Scientist: The target is the transcription elongation factor GreA from a Chloroflexota bacterium: MADENNPEAVLVTEEDFETMKKNLIELNARVPELSQELHRTRADGDFSENAPLHAAREEMSKLQSSIRDLEAQINNAVIQSNRNDGRSGLGSVITIRDANGNEREITLVSHVEANPPTHISIESPMGEALFNRASGELAKFDAPKGEIALQILNIKN

The starting design is a 72-residue minibinder: MTKAEKLLKELENDDDIEVQAHYAYLISKFRKRGRVEKELKRFLKSLSEAIEENNLTFEELKKVFIKWVREQ

Modelled complex:
């Protein structure tokens, strides 16, 4: 399977993939502007006391790193559609019940969209445990307190 | 045990699934970095200092913990 044979695969929805490409275009558009600022601040002289030059160089370094990271994510992206077999997957909204009887609703999302407690990354231990499950199944993951078991009550795809 | 040590032990054993899930996620991220023990000790030391410097309650600690895990 591609996922089992490619541990670097980034599982995303088609919508996520388009957003990633849009974001890359926006980051690349910032390169000429920041390059111009670096050129301008260098022309002001005095490299040892030039705080604007140091700030611009740091910003360029962060920008280039962000571009490389996003390019790698795009190159390793595997687009997954919504499931129609009743099992949880990317984009599924899952109702769970913990050992204390507390119920909550979470959405399985890509790493890019993760926003706990409601939007749980499929790459997190909790997200991995909840991925590819059916209603009525018990999902388990390890935590410092011990193994946590979550009863899956409902899945909306 | 100091206040910080007591609260951090309580945090580790908290029944709130949100806390436990974030703790598991933190450990998973540090394990991928290859230095889980060193990174976790450093993270917990920073939390300990925050507890003492700000005299945090347990509920405040939970909020700080979740916020800082998101920042990792």
């Amino acid at each position: 399977m591609a996922d089992e044979n490619n541990p670097e695969a980034v599982l995303v929805t088609e919508e996520d993939f388009e957003t990633m490409k849009k974001n890359l275009i926006e980051l690349n558009a910032r390169v000429p502007e920041l390059s111009q600022e670096l050129h301008r601040t260098r022309a002001d002289g005095d490299f040892s006391e030039n705080a604007p030059l140091h700030a611009a160089r740091e910003e360029m370094s962060k920008l280039q790193s962000s571009i490389r990271d996003l390019e790698a994510q795009i190159n390793n992206a595997v687009i997954q559609s919504n499931r129609n077999d009743g099992r949880s997957g990317l984009g599924s909204v899952i109702t769970i019940r913990d050992a204390n009887g507390n119920e909550r609703e979470i959405t399985l999302v890509s790493h890019v969209e993760a926003n706990p407690p409601t939007h749980i990354s499929i790459e997190s231990p909790m997200g991995e445990a909840l991925f590819n499950r059916a209603s009525g199944e018990l999902a388990k993951f390890d935590a410092p307190k011990g193994e946590i078991a979550l009863q899956i009550l409902n899945i909306k795809n | 045990m100091t206040k910080a040590e007591k609260l951090l032990k309580e945090l580790e054993n908290d029944d709130d699934i949100e806390v436990q899930a974030h703790y598991a996620y933190l450990i998973s991220k540090f394990r991928k970095r290859g230095r889980v023990e060193k990174e976790l000790k450093r993270f917990l030391k920073s939390l300990s200092e925050a507890i003492e410097e700000n005299n945090l309650t347990f509920e405040e600690l939970k909020k700080v913990f979740i916020k800082w895990v998101r920042e990792q």

How does it sit?

Colleague: Its second helix lies across the target's Pro117, Pro125, Phe141 and Ile148, while the preceding loop and first helix reach Lys145 and Pro144. Nothing here is measured; every structure and effect on binding is a model's prediction. Residues we name above 90 are the target's, and the rest are the binder's.

Scientist: Gln20 hydrogen-bonds to the Lys145 backbone and touches Ala143 and Ile148. Ala24 rests against Pro125, Phe141 and Ala143. What would you anticipate from Q20R with A24L?

Colleague: A large predicted decline, with no reliable placement on the target. Arginine may disrupt the hydrogen bond, or leucine may overfill alanine's space.

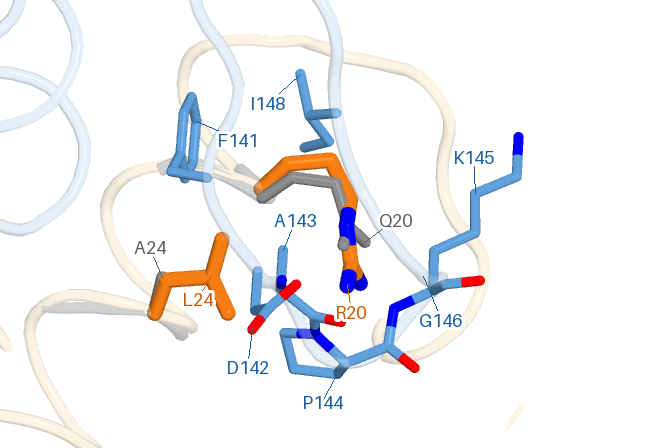
Q20R and A24L overlaid on the earlier pose near Phe141, Ala143 and Lys145, with old side chains gray, new ones orange and target residues blue. The close-ups each come from a single predicted structure, whose polar contacts are dashed; the text goes by what most predictions agree on, which may be fewer bonds.

Scientist: Asp15 forms a salt bridge with Lys145, and Tyr25 lies against Ser124 and Pro125. Does D15H with Y25T do anything to binding?

Colleague: Yes, it's predicted to weaken it, and the pose becomes uncertain. Histidine lacks the negative charge and threonine the broad ring, so either could be responsible.

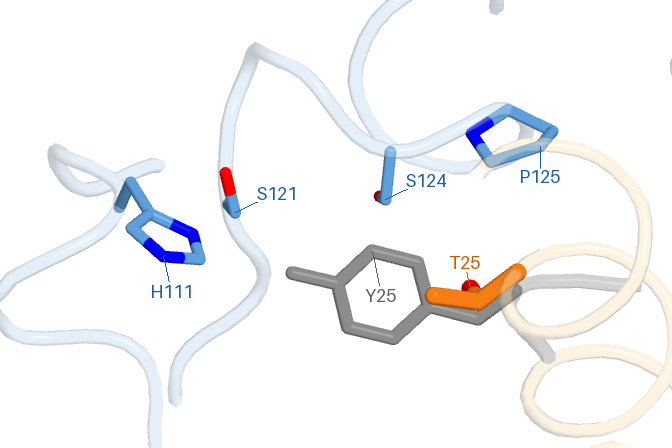
Y25T beside Ser124 and Pro125.

Scientist: Glu12 touches Pro144, and Asn13 grazes Lys145. Is E12G with N13D a gain or a loss?

Colleague: A heavy predicted loss, without a dependable pose. Glycine removes the side chain meeting Pro144 and may loosen the first helix.

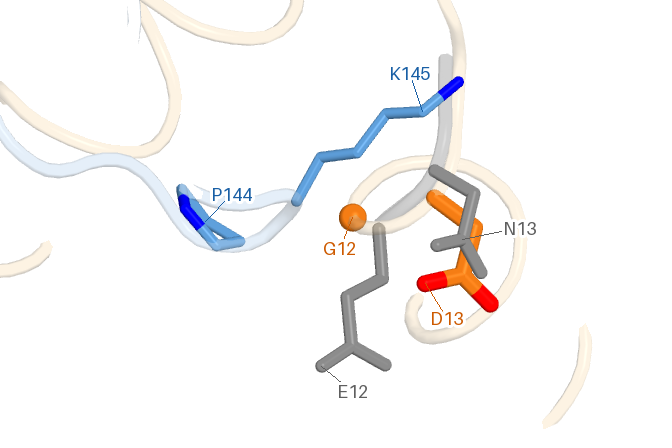
E12G and N13D near Pro144 and Lys145.

Scientist: Glu18 leans on Pro117. Would E18D hurt the grip, combined with Y25F at the Ser124 and Pro125 contact?

Colleague: No, predicted binding holds about steady, so the start remains the incumbent, our best design so far. Both contacts survive, suggesting that Tyr25's ring matters more than its hydroxyl.

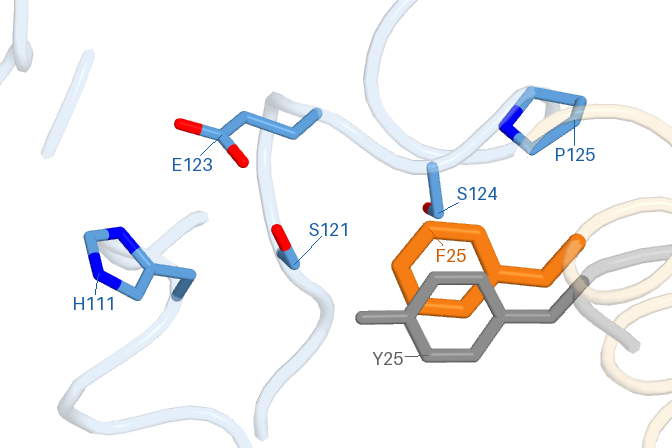
Y25F beside Ser121, Ser124 and Pro125.

Scientist: Ala21 sits against Phe141. What do you expect from A21E, with E12I at the Pro144 contact?

Colleague: A steep predicted decline, and no trustworthy pose. Pressing a charge against a greasy ring is probably costly, though isoleucine may contribute.

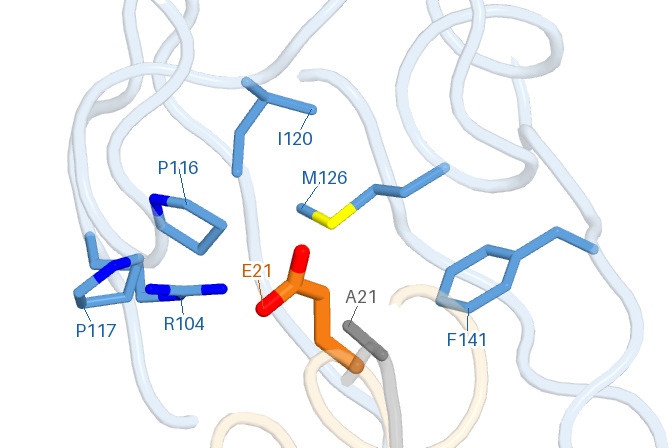
A21E near Met126 and Phe141.

Scientist: Asp14 only brushes Lys145, while Asp15 pairs with it. Do D14P and D15S change anything?

Colleague: Yes, modelled binding is much weaker and the placement unclear. Serine cannot make the salt bridge, and proline may distort the loop.

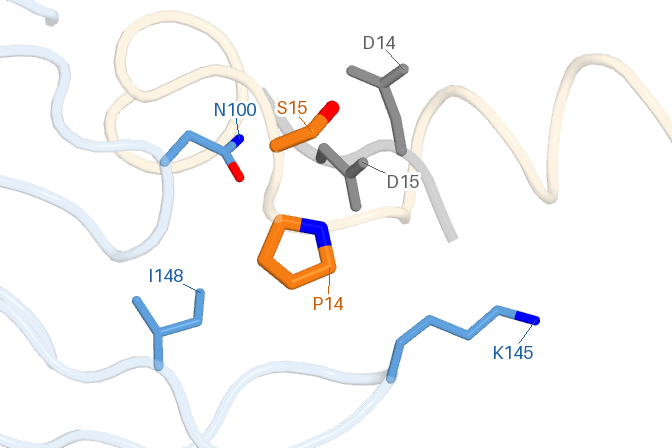
D14P and D15S near Lys145 and Ile148.

Scientist: Glu18 touches Pro117, and Arg70, in the fourth helix, skims Asn115 and Pro116. Is E18L with R70A a gain or a loss?

Colleague: A large predicted gain, making this the incumbent. Leu18 contacts both Pro117 and Arg104, and Ala70 meets Val112 and Glu113, though Ala24 leaves Phe141. Leucine plausibly suits the nonpolar proline ring and arginine's hydrocarbon stem, but neither swap is tested alone.

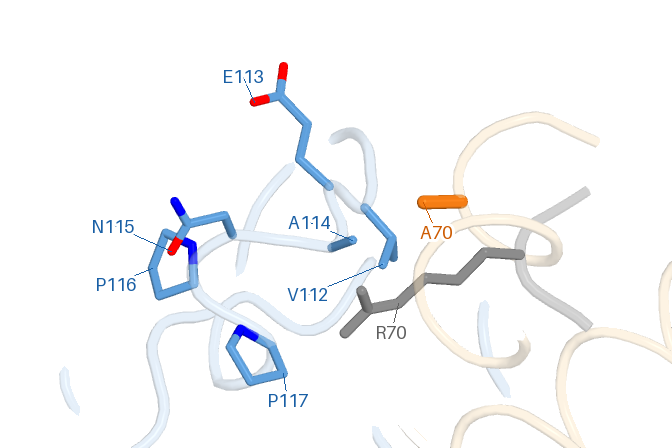
R70A near Val112, Glu113 and Pro116.

Scientist: Ala21 now touches Met126 as well as Phe141. Would A21W hurt, alongside D15E at the Lys145 salt bridge?

Colleague: Yes, predicted binding falls sharply, with no settled pose. Glutamate keeps the charge, so I suspect tryptophan's bulk, although a longer acid could also misalign the bridge.

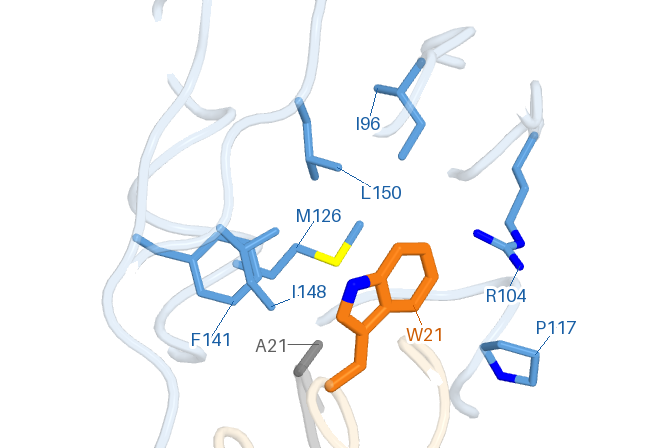
A21W near Met126, Phe141 and Ile148.

Scientist: Gln20 bonds to the Lys145 backbone, and Ile66 touches Pro117. What would you anticipate from Q20L with I66V?

Colleague: A severe predicted decline, leaving the pose in doubt. Leucine's side chain cannot hydrogen-bond, and the shorter valine may cover Pro117 less well.

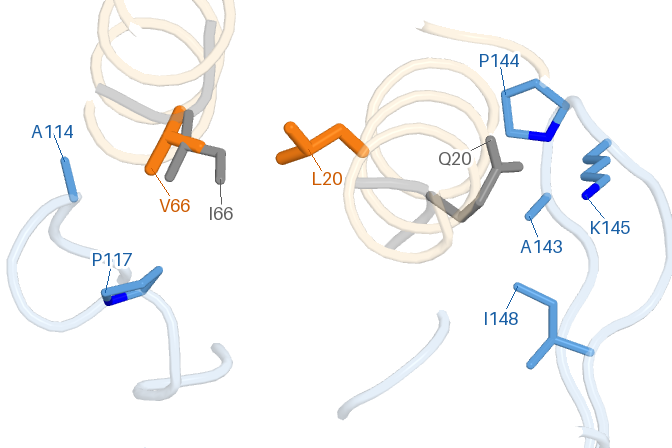
Q20L and I66V overlaid on the earlier pose near Pro117, Lys145 and Ile148.

Scientist: In the incumbent, Asp16 forms a salt bridge with Arg104, and Tyr23 rests on Pro144. Does D16M with Y23A affect binding?

Colleague: Yes, it's predicted to weaken it greatly, and no convincing pose emerges. The design loses both a charge pair and an aromatic ring against proline; either might matter.

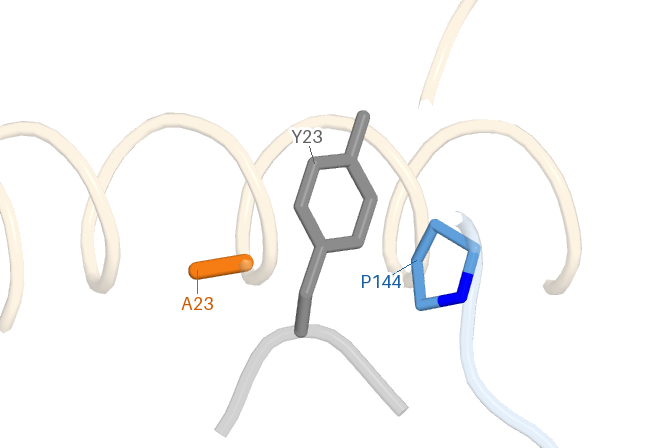
Y23A overlaid on the earlier pose beside Pro144.

Scientist: Asp15 and Gln20 both hold Lys145. Is D15L with Q20N a gain or a loss?

Colleague: A major predicted loss, with placement unresolved. Leucine drops the charge, and asparagine's shorter amide may not reach the backbone, so both holds could fail.

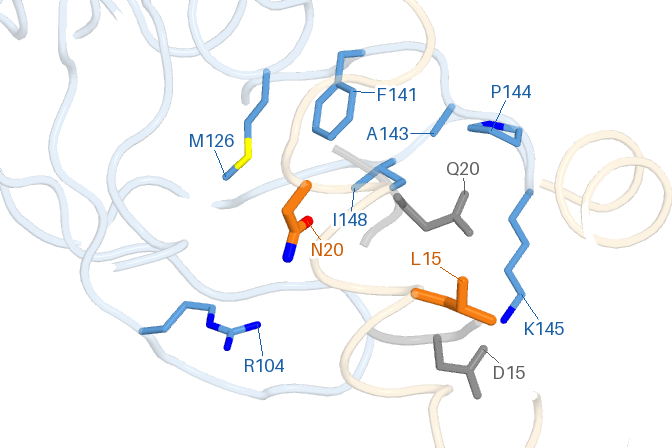
D15L and Q20N overlaid on the earlier pose near Lys145 and Ile148.

Scientist: Ala21 meets Met126 and Phe141, and Tyr23 meets Pro144. Would A21T with Y23I hurt the grip?

Colleague: Yes, badly, in the prediction, and the pose is unreliable. Both new residues branch close to the backbone, which helices tend to disfavor, and even threonine may crowd position 21.

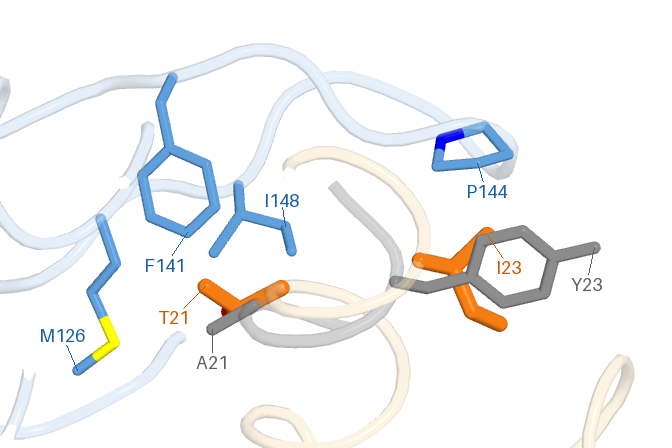
A21T and Y23I near Met126, Phe141 and Pro144.

Scientist: Glu12 touches Pro144, and Asp16 pairs with Arg104. What do you expect from E12K with D16N?

Colleague: A predicted improvement, and this becomes the incumbent. Lys12 keeps the Pro144 contact, while Asn16 has no lasting partner on the target, so that salt bridge seems dispensable. The contacts don't explain the gain.

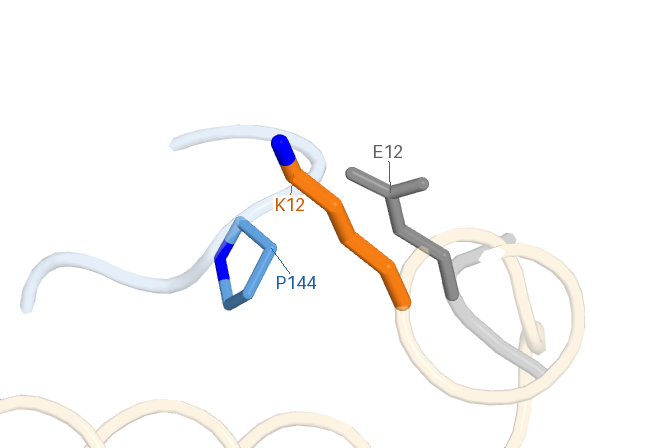
E12K beside Pro144.

Scientist: Tyr23 lies on Pro144, while Glu39 makes no regular contact with the target. Does Y23I with E39Q do anything?

Colleague: Yes, computed binding is far weaker. Ile23 still touches Pro144 and Gln39 stays uninvolved, but Lys67 loses a hydrogen bond to Asn115. Isoleucine may be a poor substitute for a flat ring against proline, though E39Q could act indirectly.

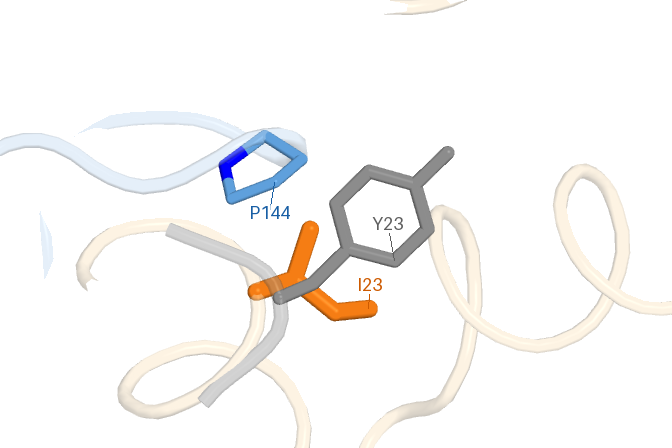
Y23I beside Pro144.

Scientist: Lys12 touches Pro144, and Ala21 faces Met126 and Phe141. Is K12Y with A21L a gain or a loss?

Colleague: A big predicted loss, with no credible pose. Every larger residue tried at 21, polar or greasy, accompanies a drop. That suggests a tight space, although each comes with a second swap.

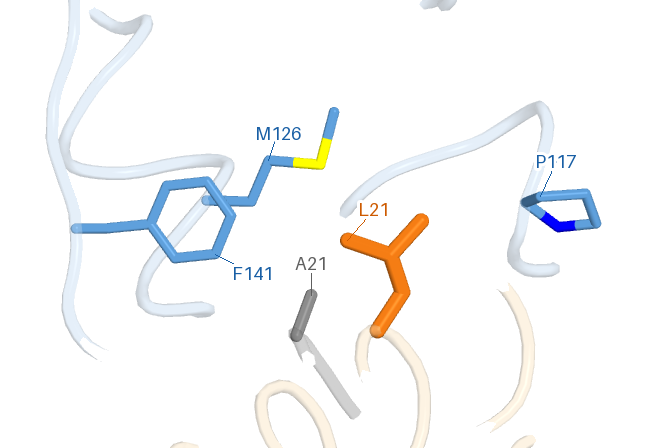
A21L near Pro117, Met126 and Phe141.

Scientist: Gln20 touches Pro144 and Ile148 and bonds to Lys145, while Arg35 has no steady partner on the target. Would Q20T with R35T hurt?

Colleague: Yes, predicted binding drops a long way, and the placement is doubtful. Threonine is probably too short. Considering arginine, leucine and asparagine too, the site seems to need both glutamine's reach and its amide.

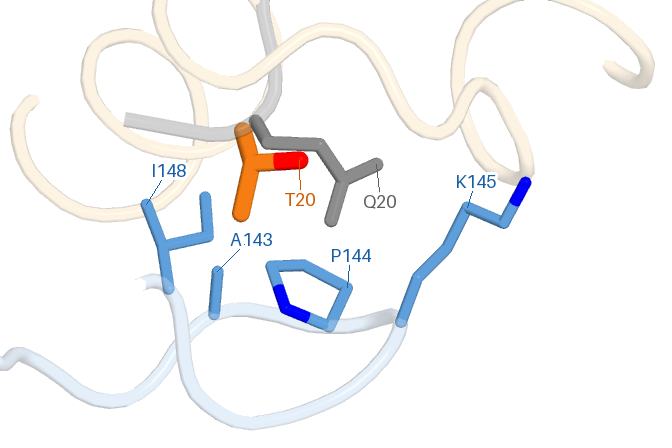
Q20T overlaid on the earlier pose near Pro144, Lys145 and Ile148.

Scientist: Phe58 makes no lasting target contact, and Ala70 touches Pro116. What would you anticipate from F58L with A70R?

Colleague: A predicted improvement, giving a new incumbent. The pose shifts, and the restored Arg70 hydrogen-bonds to the backbones of Val112, Asn115, Pro116, Pro117 and His119. His22 gains Pro117, Ala24 regains Phe141, and Ser28 meets Pro125. Meanwhile Asn13 loses a backbone hydrogen bond to Lys145, Leu18 leaves Met126, and Gln20 leaves Pro144.

Arginine can donate several hydrogen bonds, which suits a loop's exposed carbonyls. Yet it only skims that loop in the starting design, so Leu58, still without target contact, or the earlier swaps may help position it.

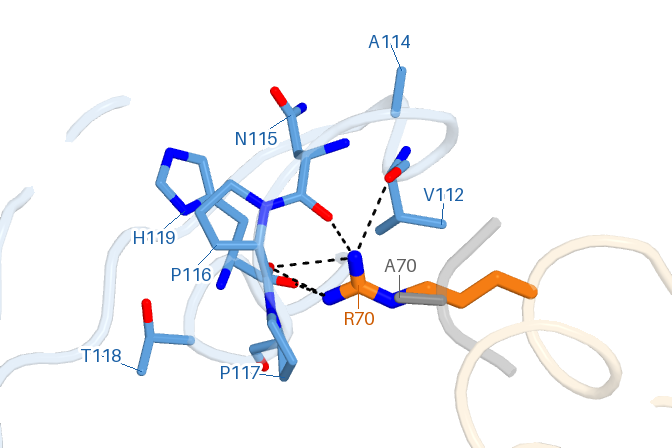
A70R beside Val112, Asn115, Pro116, Pro117 and His119.

Scientist: Which design comes out best overall?

Colleague: That one, carrying E12K, D16N, E18L and F58L. Its interface is confidently modelled, and its predicted binding is far better than the start's. Its sequence is: MTKAEKLLKELKNDDNILVQAHYAYLISKFRKRGRVEKELKRFLKSLSEAIEENNLTLEELKKVFIKWVREQ

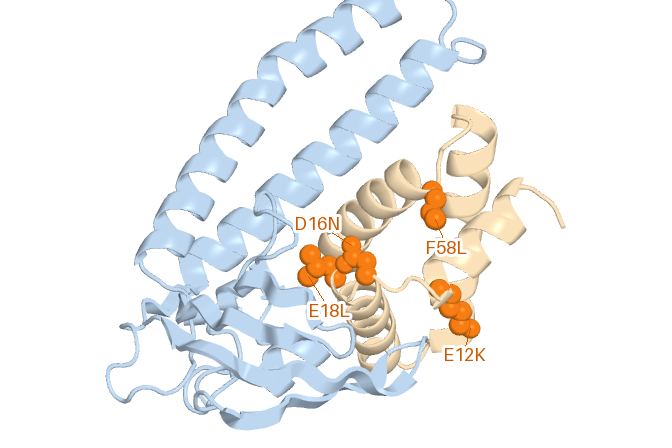
The final complex, with the target pale blue, the binder pale orange and side chains that differ from the start as orange spheres.

Scientist: So what does this target want from a binder?

Colleague: The predictions favor a closely fitting second helix. That means small alanines at 21 and 24 against Phe141, Met126 and Pro125, and aromatic rings at 23 and 25 against Pro144 and Pro125. Leucine at 18 appears to suit Pro117 and Arg104, with Ile17 alongside.

They also favor polar anchors on either side: Asp15 pairing with Lys145, Gln20 bonding to its backbone, and Arg70 reaching the backbone from Val112 to His119. Glutamate or lysine at 12 can meet Pro144, and position 16 needs no acid.

The predictions argue against enlarging 21 or 24, replacing Asp15 or Gln20, and removing either ring. Because all the swaps come in pairs, these preferences remain inferences, best supported where several designs agree.